Mutating a nanobody against a putative pre-16S rRNA nuclease

The target is a putative pre-16S rRNA nuclease from Chloroflexota, possibly a single domain of it. The binding site spans helices and neighboring loops, mixing hydrophobic side chains with charged ones.

Target sequence: MRTIGLDVGERRVGIAICDTAGILATPYSAIERKSLDRDILAISEIAAKEEVMRIVVGMPFSLDGSEGYQAKKTLIFYEAIKEAIVPIPVELWDERFSTDEAARRLAEAGVTPSRNKARLDASAAAVILQSYLDTNRMS

Starting nanobody: QVQLQESGGGLVQAGGSLRLSCAASGNSRLLNYMGWYRQAPGKEREFVAAILRSGVSSYADSVKGRFTISRDNAKNTVYLQMNSLKPEDTAVYYCASAVGRYWGQGTQVTVSS

This is the structural model for those sequences.
């Protein structure tokens, strides 16, 4: 089941994709944000190209569990893409389970943390997606 | 359920123009993302252009500046205006909705030199 994970930021959206078996997430790319509709169209094109069956959007709750500024912006993005990409299901996923894994997986791949923001965004998306896959175990 | 019907294909000389139409019916929630794809003999189907209900659109590099996608939301119809046609544009053109989940039967476009 081909799934993509999104890490929605202010300037970029990080994108990760899983294998066809839905077991392992890997960084895919990042897009530079232009406008809500253009961002959605860019992601829709990736979803069509990769024959995506599900989208997972990281939800950046504040540490206390509240919806801060970034969480509210992410909800706007989530509602817009959910409407645009029907019938592909779009789910929110709590990022609080994900952040330390992004750094660990980069280190395991031999990548030193750097100023390459596109690479960091895609890796953050991969941790989000991997957390989703591990929790929802697929056969 | 969605039904998609293409029309407007045909034979045209290089440098000429054609306008394709795709009339859509069925569940309107499945008609937000709509697009055109094409397939030449012996090749894989390839992306041409897409448009959201909002009117925001994108194009494959090979057709930018020559093709224009548009839509009439009241009629649930999507158009592809194809100008400056080249022999390599020869293909069956397919309308698609719901991010490639629904497809029309296709309409043949043949560009002769």

Numbering runs sequentially along each chain, with no antibody scheme. The site takes in target residues from Asp37 to Ala48, the loop pair Val52 and Met53, and the stretch from Glu83 to Ile88. All structures and changes in binding here are computed predictions, and none has been checked by experiment. Each step makes a mutation in the running best nanobody, initially the starting design, and is compared with it.

Step 1. What happens when we mutate Ala50 to Tyr in CDR2? Result: the variant ranks far worse and is dropped. Alanine only grazes the target's Leu41, while with tyrosine the nanobody cannot be placed reliably. A plausible reading is that the space beside this helix accepts a methyl group but has no room for a ring.

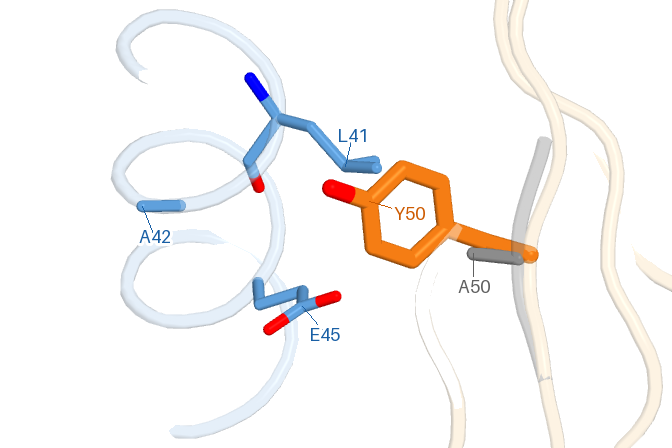
Ala50 to Tyr is overlaid on the earlier pose, with the old side chain gray, the new one orange, and target residues Leu41, Ala42 and Glu45 blue. Dashes in these pictures mark polar contacts in a single prediction; the text goes by what most predictions agree on, which may be fewer bonds.

Step 2. Suppose we remove a hydroxyl from CDR2 with Ser58 to Ala: what follows? Result: predicted binding is greatly reduced. Serine rests against the target's Leu41 and hydrogen bonds to its Glu45, whereas the alanine variant has no dependable binding arrangement. A methyl group cannot donate a hydrogen bond to a carboxylate, which probably explains the loss. Ser58 stays.

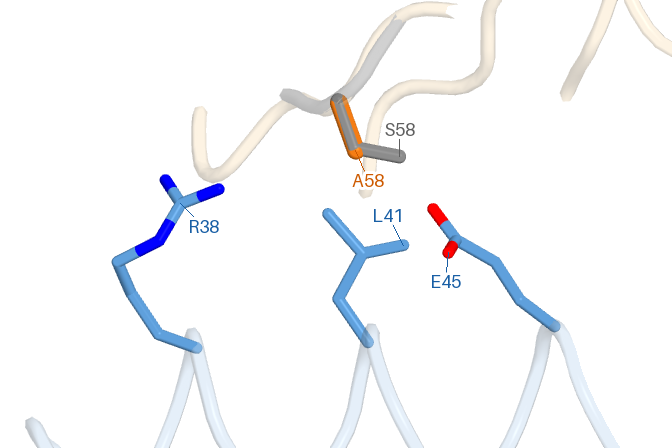
Ser58 to Ala is laid onto the earlier pose beside target residues Arg38, Leu41 and Glu45.

Step 3. How does Val99 to Leu, in CDR3, fare? Result: it is strongly disfavored by the calculation, so valine remains. Valine nestles among the target's Ala47, Ala48, Ile85 and Ile88. Leucine meets much the same patch but trades Ala47 for Ser44. Both side chains are hydrophobic, so the likely issue is shape, with compact valine fitting better than the longer leucine.

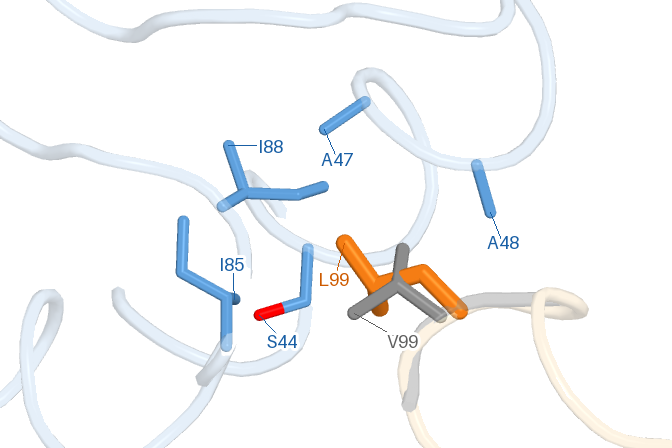
Val99 to Leu is shown among target residues Ser44, Ala47, Ala48, Ile85 and Ile88.

Step 4. What would you expect from Leu52 to Phe in CDR2? Result: this design ranks much worse and is set aside. Leucine lies against the target's Asp37 and Leu41, but no trustworthy complex emerges with phenylalanine. The rigid ring may be unable to follow the helix surface as leucine does.

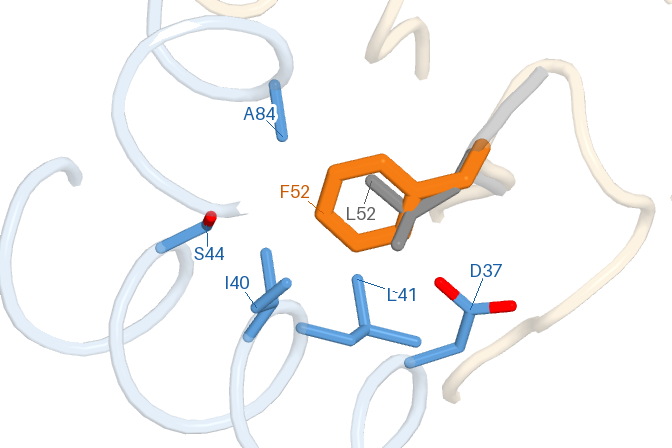
Leu52 to Phe is superimposed on the earlier pose near target residues Asp37, Ile40 and Leu41.

Step 5. And the same exchange in CDR1, Leu30 to Phe? Result: predicted binding falls sharply, and leucine is retained. Leu30 covers Val86 and Pro87 in a target loop, a natural pairing of nonpolar groups. The phenylalanine variant's position on the target is uncertain, so its contacts cannot tell us why.

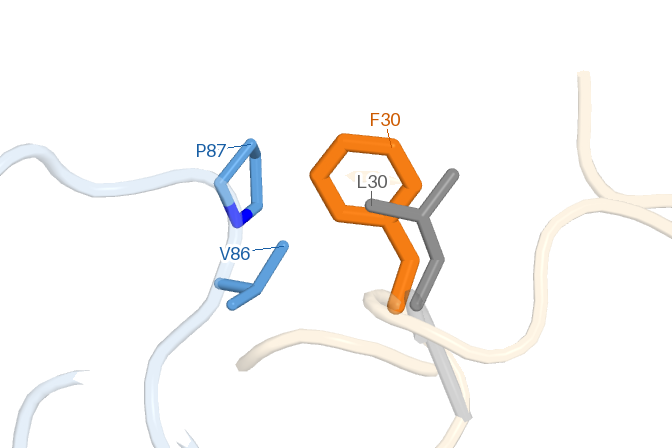
Leu30 to Phe is laid onto the earlier pose next to target residues Val86 and Pro87.

Step 6. What does Val56 to Thr do in CDR2? Result: the modelled interaction gets stronger, and this variant becomes the running best. Valine sits against the target's Asp37 and Arg38. Threonine keeps those contacts and adds a hydrogen bond to Asp37. Swapping a methyl for a hydroxyl preserves the branched shape and probably suits these charged neighbors better.

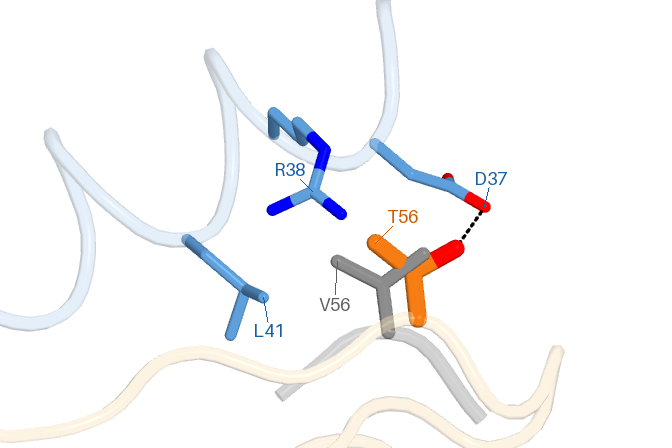
Val56 to Thr appears with target residues Asp37, Arg38 and Leu41.

Step 7. Which way does Tyr33 to Phe, in CDR1, move things? Result: predicted binding is improved, and Phe33 joins Thr56 in the running best. Tyrosine contacts the target's Leu41 and Ser44, and phenylalanine reaches Glu45 and Ala48 as well. Without its hydroxyl, the ring may settle more fully onto the helix. Some contacts disappear elsewhere: the nanobody's framework Phe47 leaves target Glu45, its Thr56 loses the hydrogen bond to target Asp37, and its Arg101 loses a hydrogen bond to the backbone of target Val52.

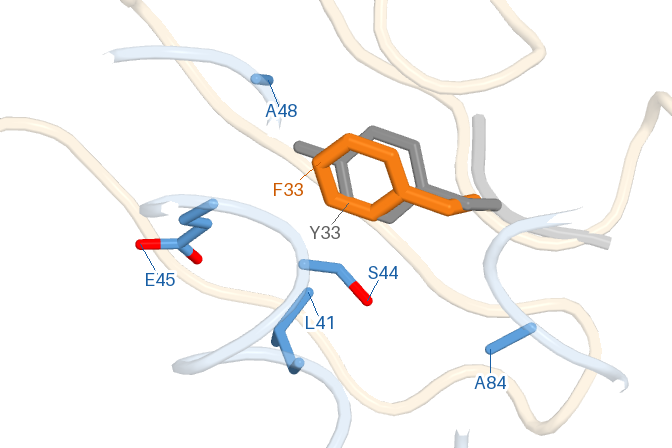
Tyr33 to Phe is drawn with target residues Leu41, Ser44, Glu45 and Ala48.

Step 8. What if CDR2 takes a smaller side chain, through Leu52 to Val? Result: the calculation heavily disfavors it, and Leu52 stays. Leucine by now touches the target's Asp37, Ile40 and Leu41, while the valine variant finds no convincing placement. Valine may be too short to span this patch. Since phenylalanine also fares badly, the position seems to need leucine's particular reach and shape.

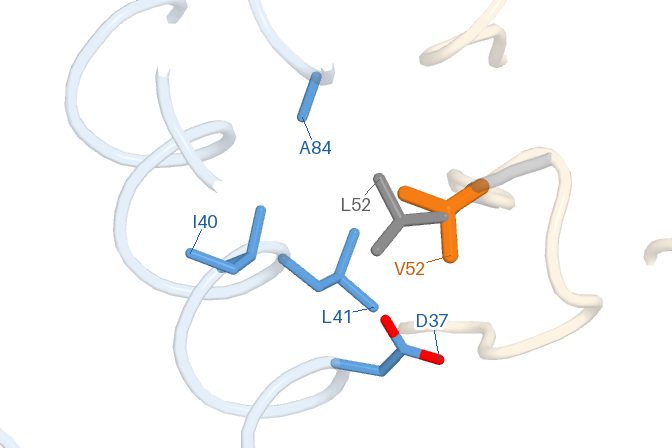
Leu52 to Val is overlaid on the earlier pose with target residues Asp37, Ile40 and Leu41.

Step 9. How about Ser54 to Ala, also in CDR2? Result: predicted binding is essentially unchanged, and the running best keeps serine. Its hydrogen bond to the target's Asp37 gives way to a glancing contact from alanine. That bond apparently contributes little, perhaps because water can satisfy the aspartate equally well.

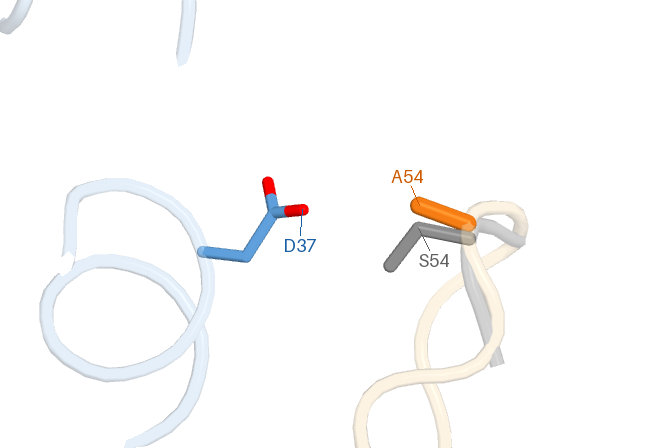
Ser54 to Ala is shown beside target residue Asp37.

Step 10. What comes of removing a positive charge from CDR1 with Arg29 to Ser? Result: the two designs rank about level, so Arg29 remains. Arginine and serine alike merely brush the target's Glu83 and Val86. Despite the nearby glutamate, the charge seems to do little at this edge of the interface.

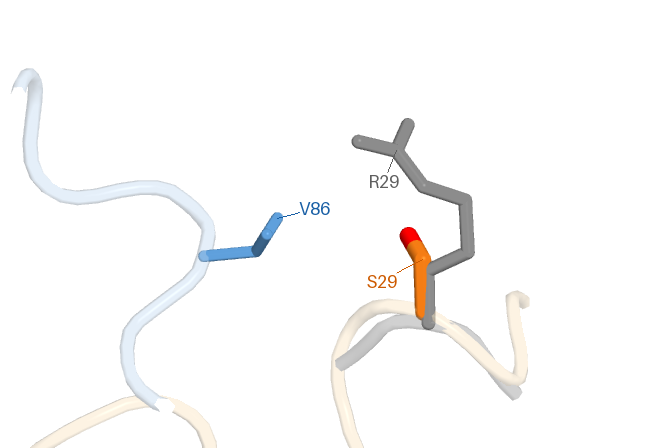
Arg29 to Ser appears next to target residue Val86.

Step 11. Back in CDR2, how does Ala50 to Leu compare? Result: it ranks far worse, and alanine is kept. Ala50 lightly touches the target's Leu41 and Glu45, and with leucine the complex cannot be modelled with any assurance. Aliphatic leucine and aromatic tyrosine both fare poorly here, which points to bulk as the shared problem.

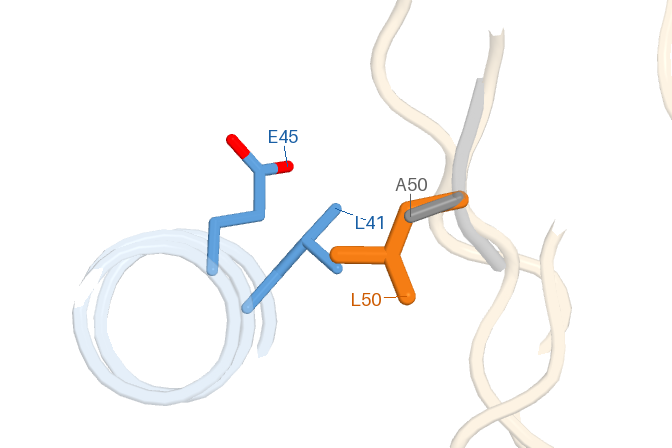
Ala50 to Leu is superimposed on the earlier pose by target residues Leu41 and Glu45.

Step 12. What is your guess for Leu30 to Tyr in CDR1? Result: the modelled interaction holds about steady, and the mutation is not carried forward. Tyrosine lies on the target's Val86 and Pro87 as leucine does, and the nanobody's Arg29 now settles against Val86 too. A ring can therefore fit here. The contacts do not explain the contrast with phenylalanine, though that comparison is made before Thr56 and Phe33 are in place.

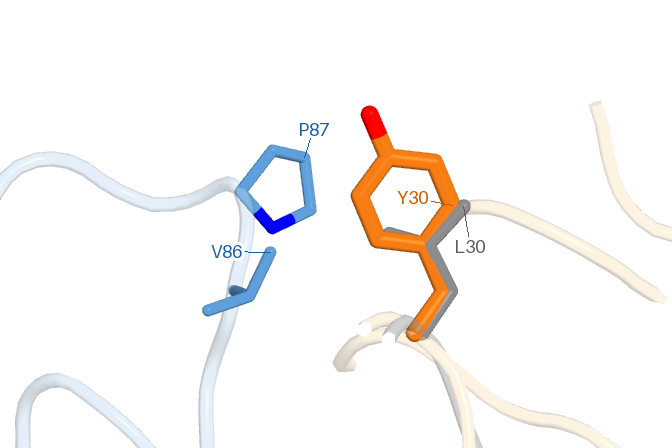
Leu30 to Tyr is drawn with target residues Val86 and Pro87.

Step 13. What does Asn32 to Lys bring to CDR1? Result: a large reduction in predicted binding, so asparagine stays. Asn32 hydrogen bonds to the backbone of the target's Glu83 and leans on its Ala84. The lysine variant yields no reliable arrangement. Although lysine can pair with a glutamate side chain, the partner here is backbone, which a short, neutral amide probably meets more easily.

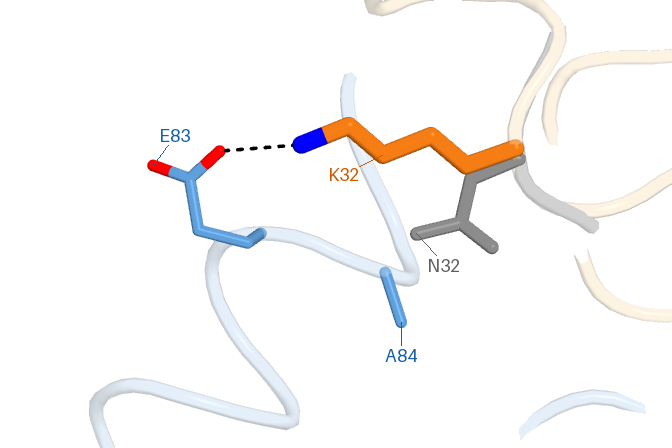
Asn32 to Lys is shown with target residues Glu83 and Ala84.

Step 14. Where does Ser57 to Ala, in CDR2, leave us? Result: the calculation has no clear preference, and the running best stands. Serine and alanine both make a backbone hydrogen bond to the target's Arg38. That bond does not use the serine hydroxyl, which is presumably why removing it matters so little.

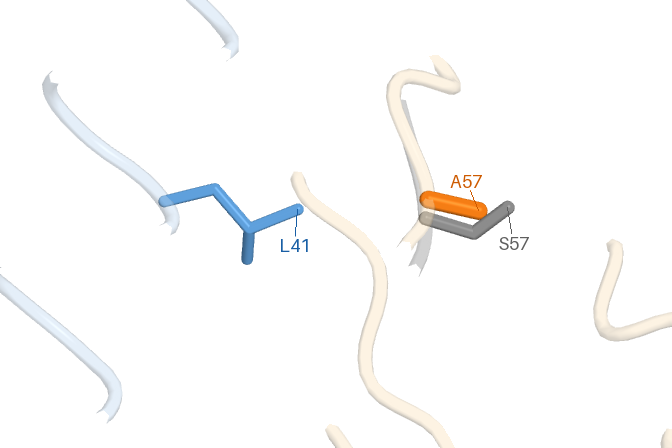
Ser57 to Ala is pictured with target residue Leu41.

Step 15. What happens with Asn32 to Met in CDR1? Result: the modelled interaction gets weaker, and Asn32 is retained. Methionine contacts the target's Glu83 and Ala84 but gives up the hydrogen bond to the Glu83 backbone. The nanobody's Thr56 regains its bond to target Asp37, yet the design still ranks worse. Together with lysine, this suggests that asparagine's short polar side chain is hard to replace.

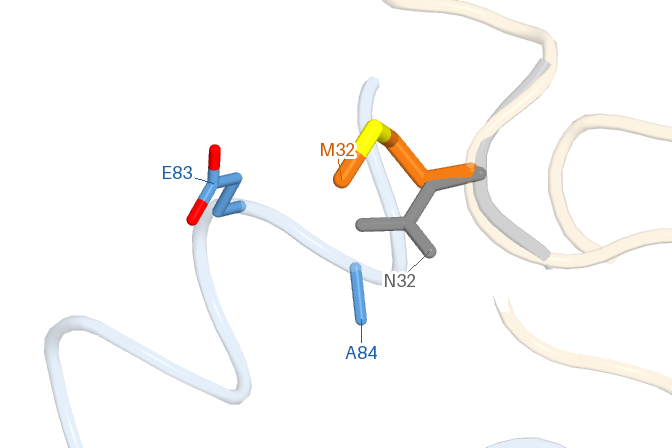
Asn32 to Met appears alongside target residues Glu83 and Ala84.

The best design overall carries Val56 to Thr and Tyr33 to Phe. It ranks far better than the start, and its interface is predicted with confidence.

Final nanobody: QVQLQESGGGLVQAGGSLRLSCAASGNSRLLNFMGWYRQAPGKEREFVAAILRSGTSSYADSVKGRFTISRDNAKNTVYLQMNSLKPEDTAVYYCASAVGRYWGQGTQVTVSS

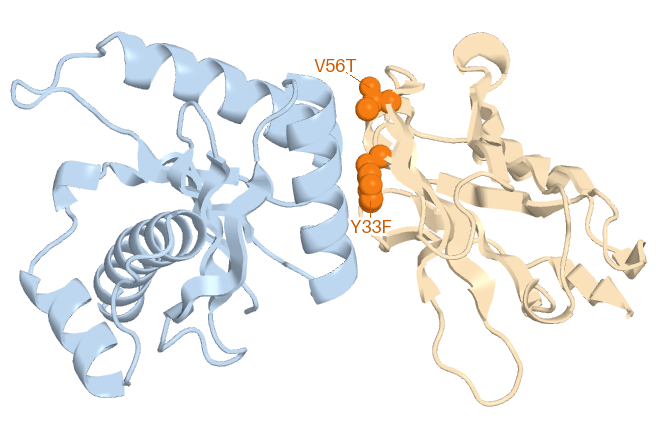
The whole final complex shows the target in pale blue and the nanobody in pale orange, with the changed side chains, Phe33 and Thr56, as orange spheres.

What, then, does this target want from a binder? The predictions favor closely fitted hydrophobic side chains: the nanobody's Phe33 and Leu52 on the target helix around Leu41, and its compact Val99 among the target's Ala47, Ala48, Ile85 and Ile88. They also favor short polar side chains, with Ser58 bonding to target Glu45, Asn32 to the backbone of target Glu83, and Thr56 lying beside target Asp37 and Arg38, although the threonine's hydrogen bond comes and goes.

Nanobody position 30 covers the target's Val86 and Pro87 about equally well with leucine or tyrosine, while phenylalanine is strongly disfavored in the starting design. Positions 29, 54 and 57 tolerate the smaller residues tried. Elsewhere on the nanobody, the predictions argue against bulk at 50, phenylalanine or valine at 52, leucine at 99, long side chains at 32, and loss of the hydroxyl at 58.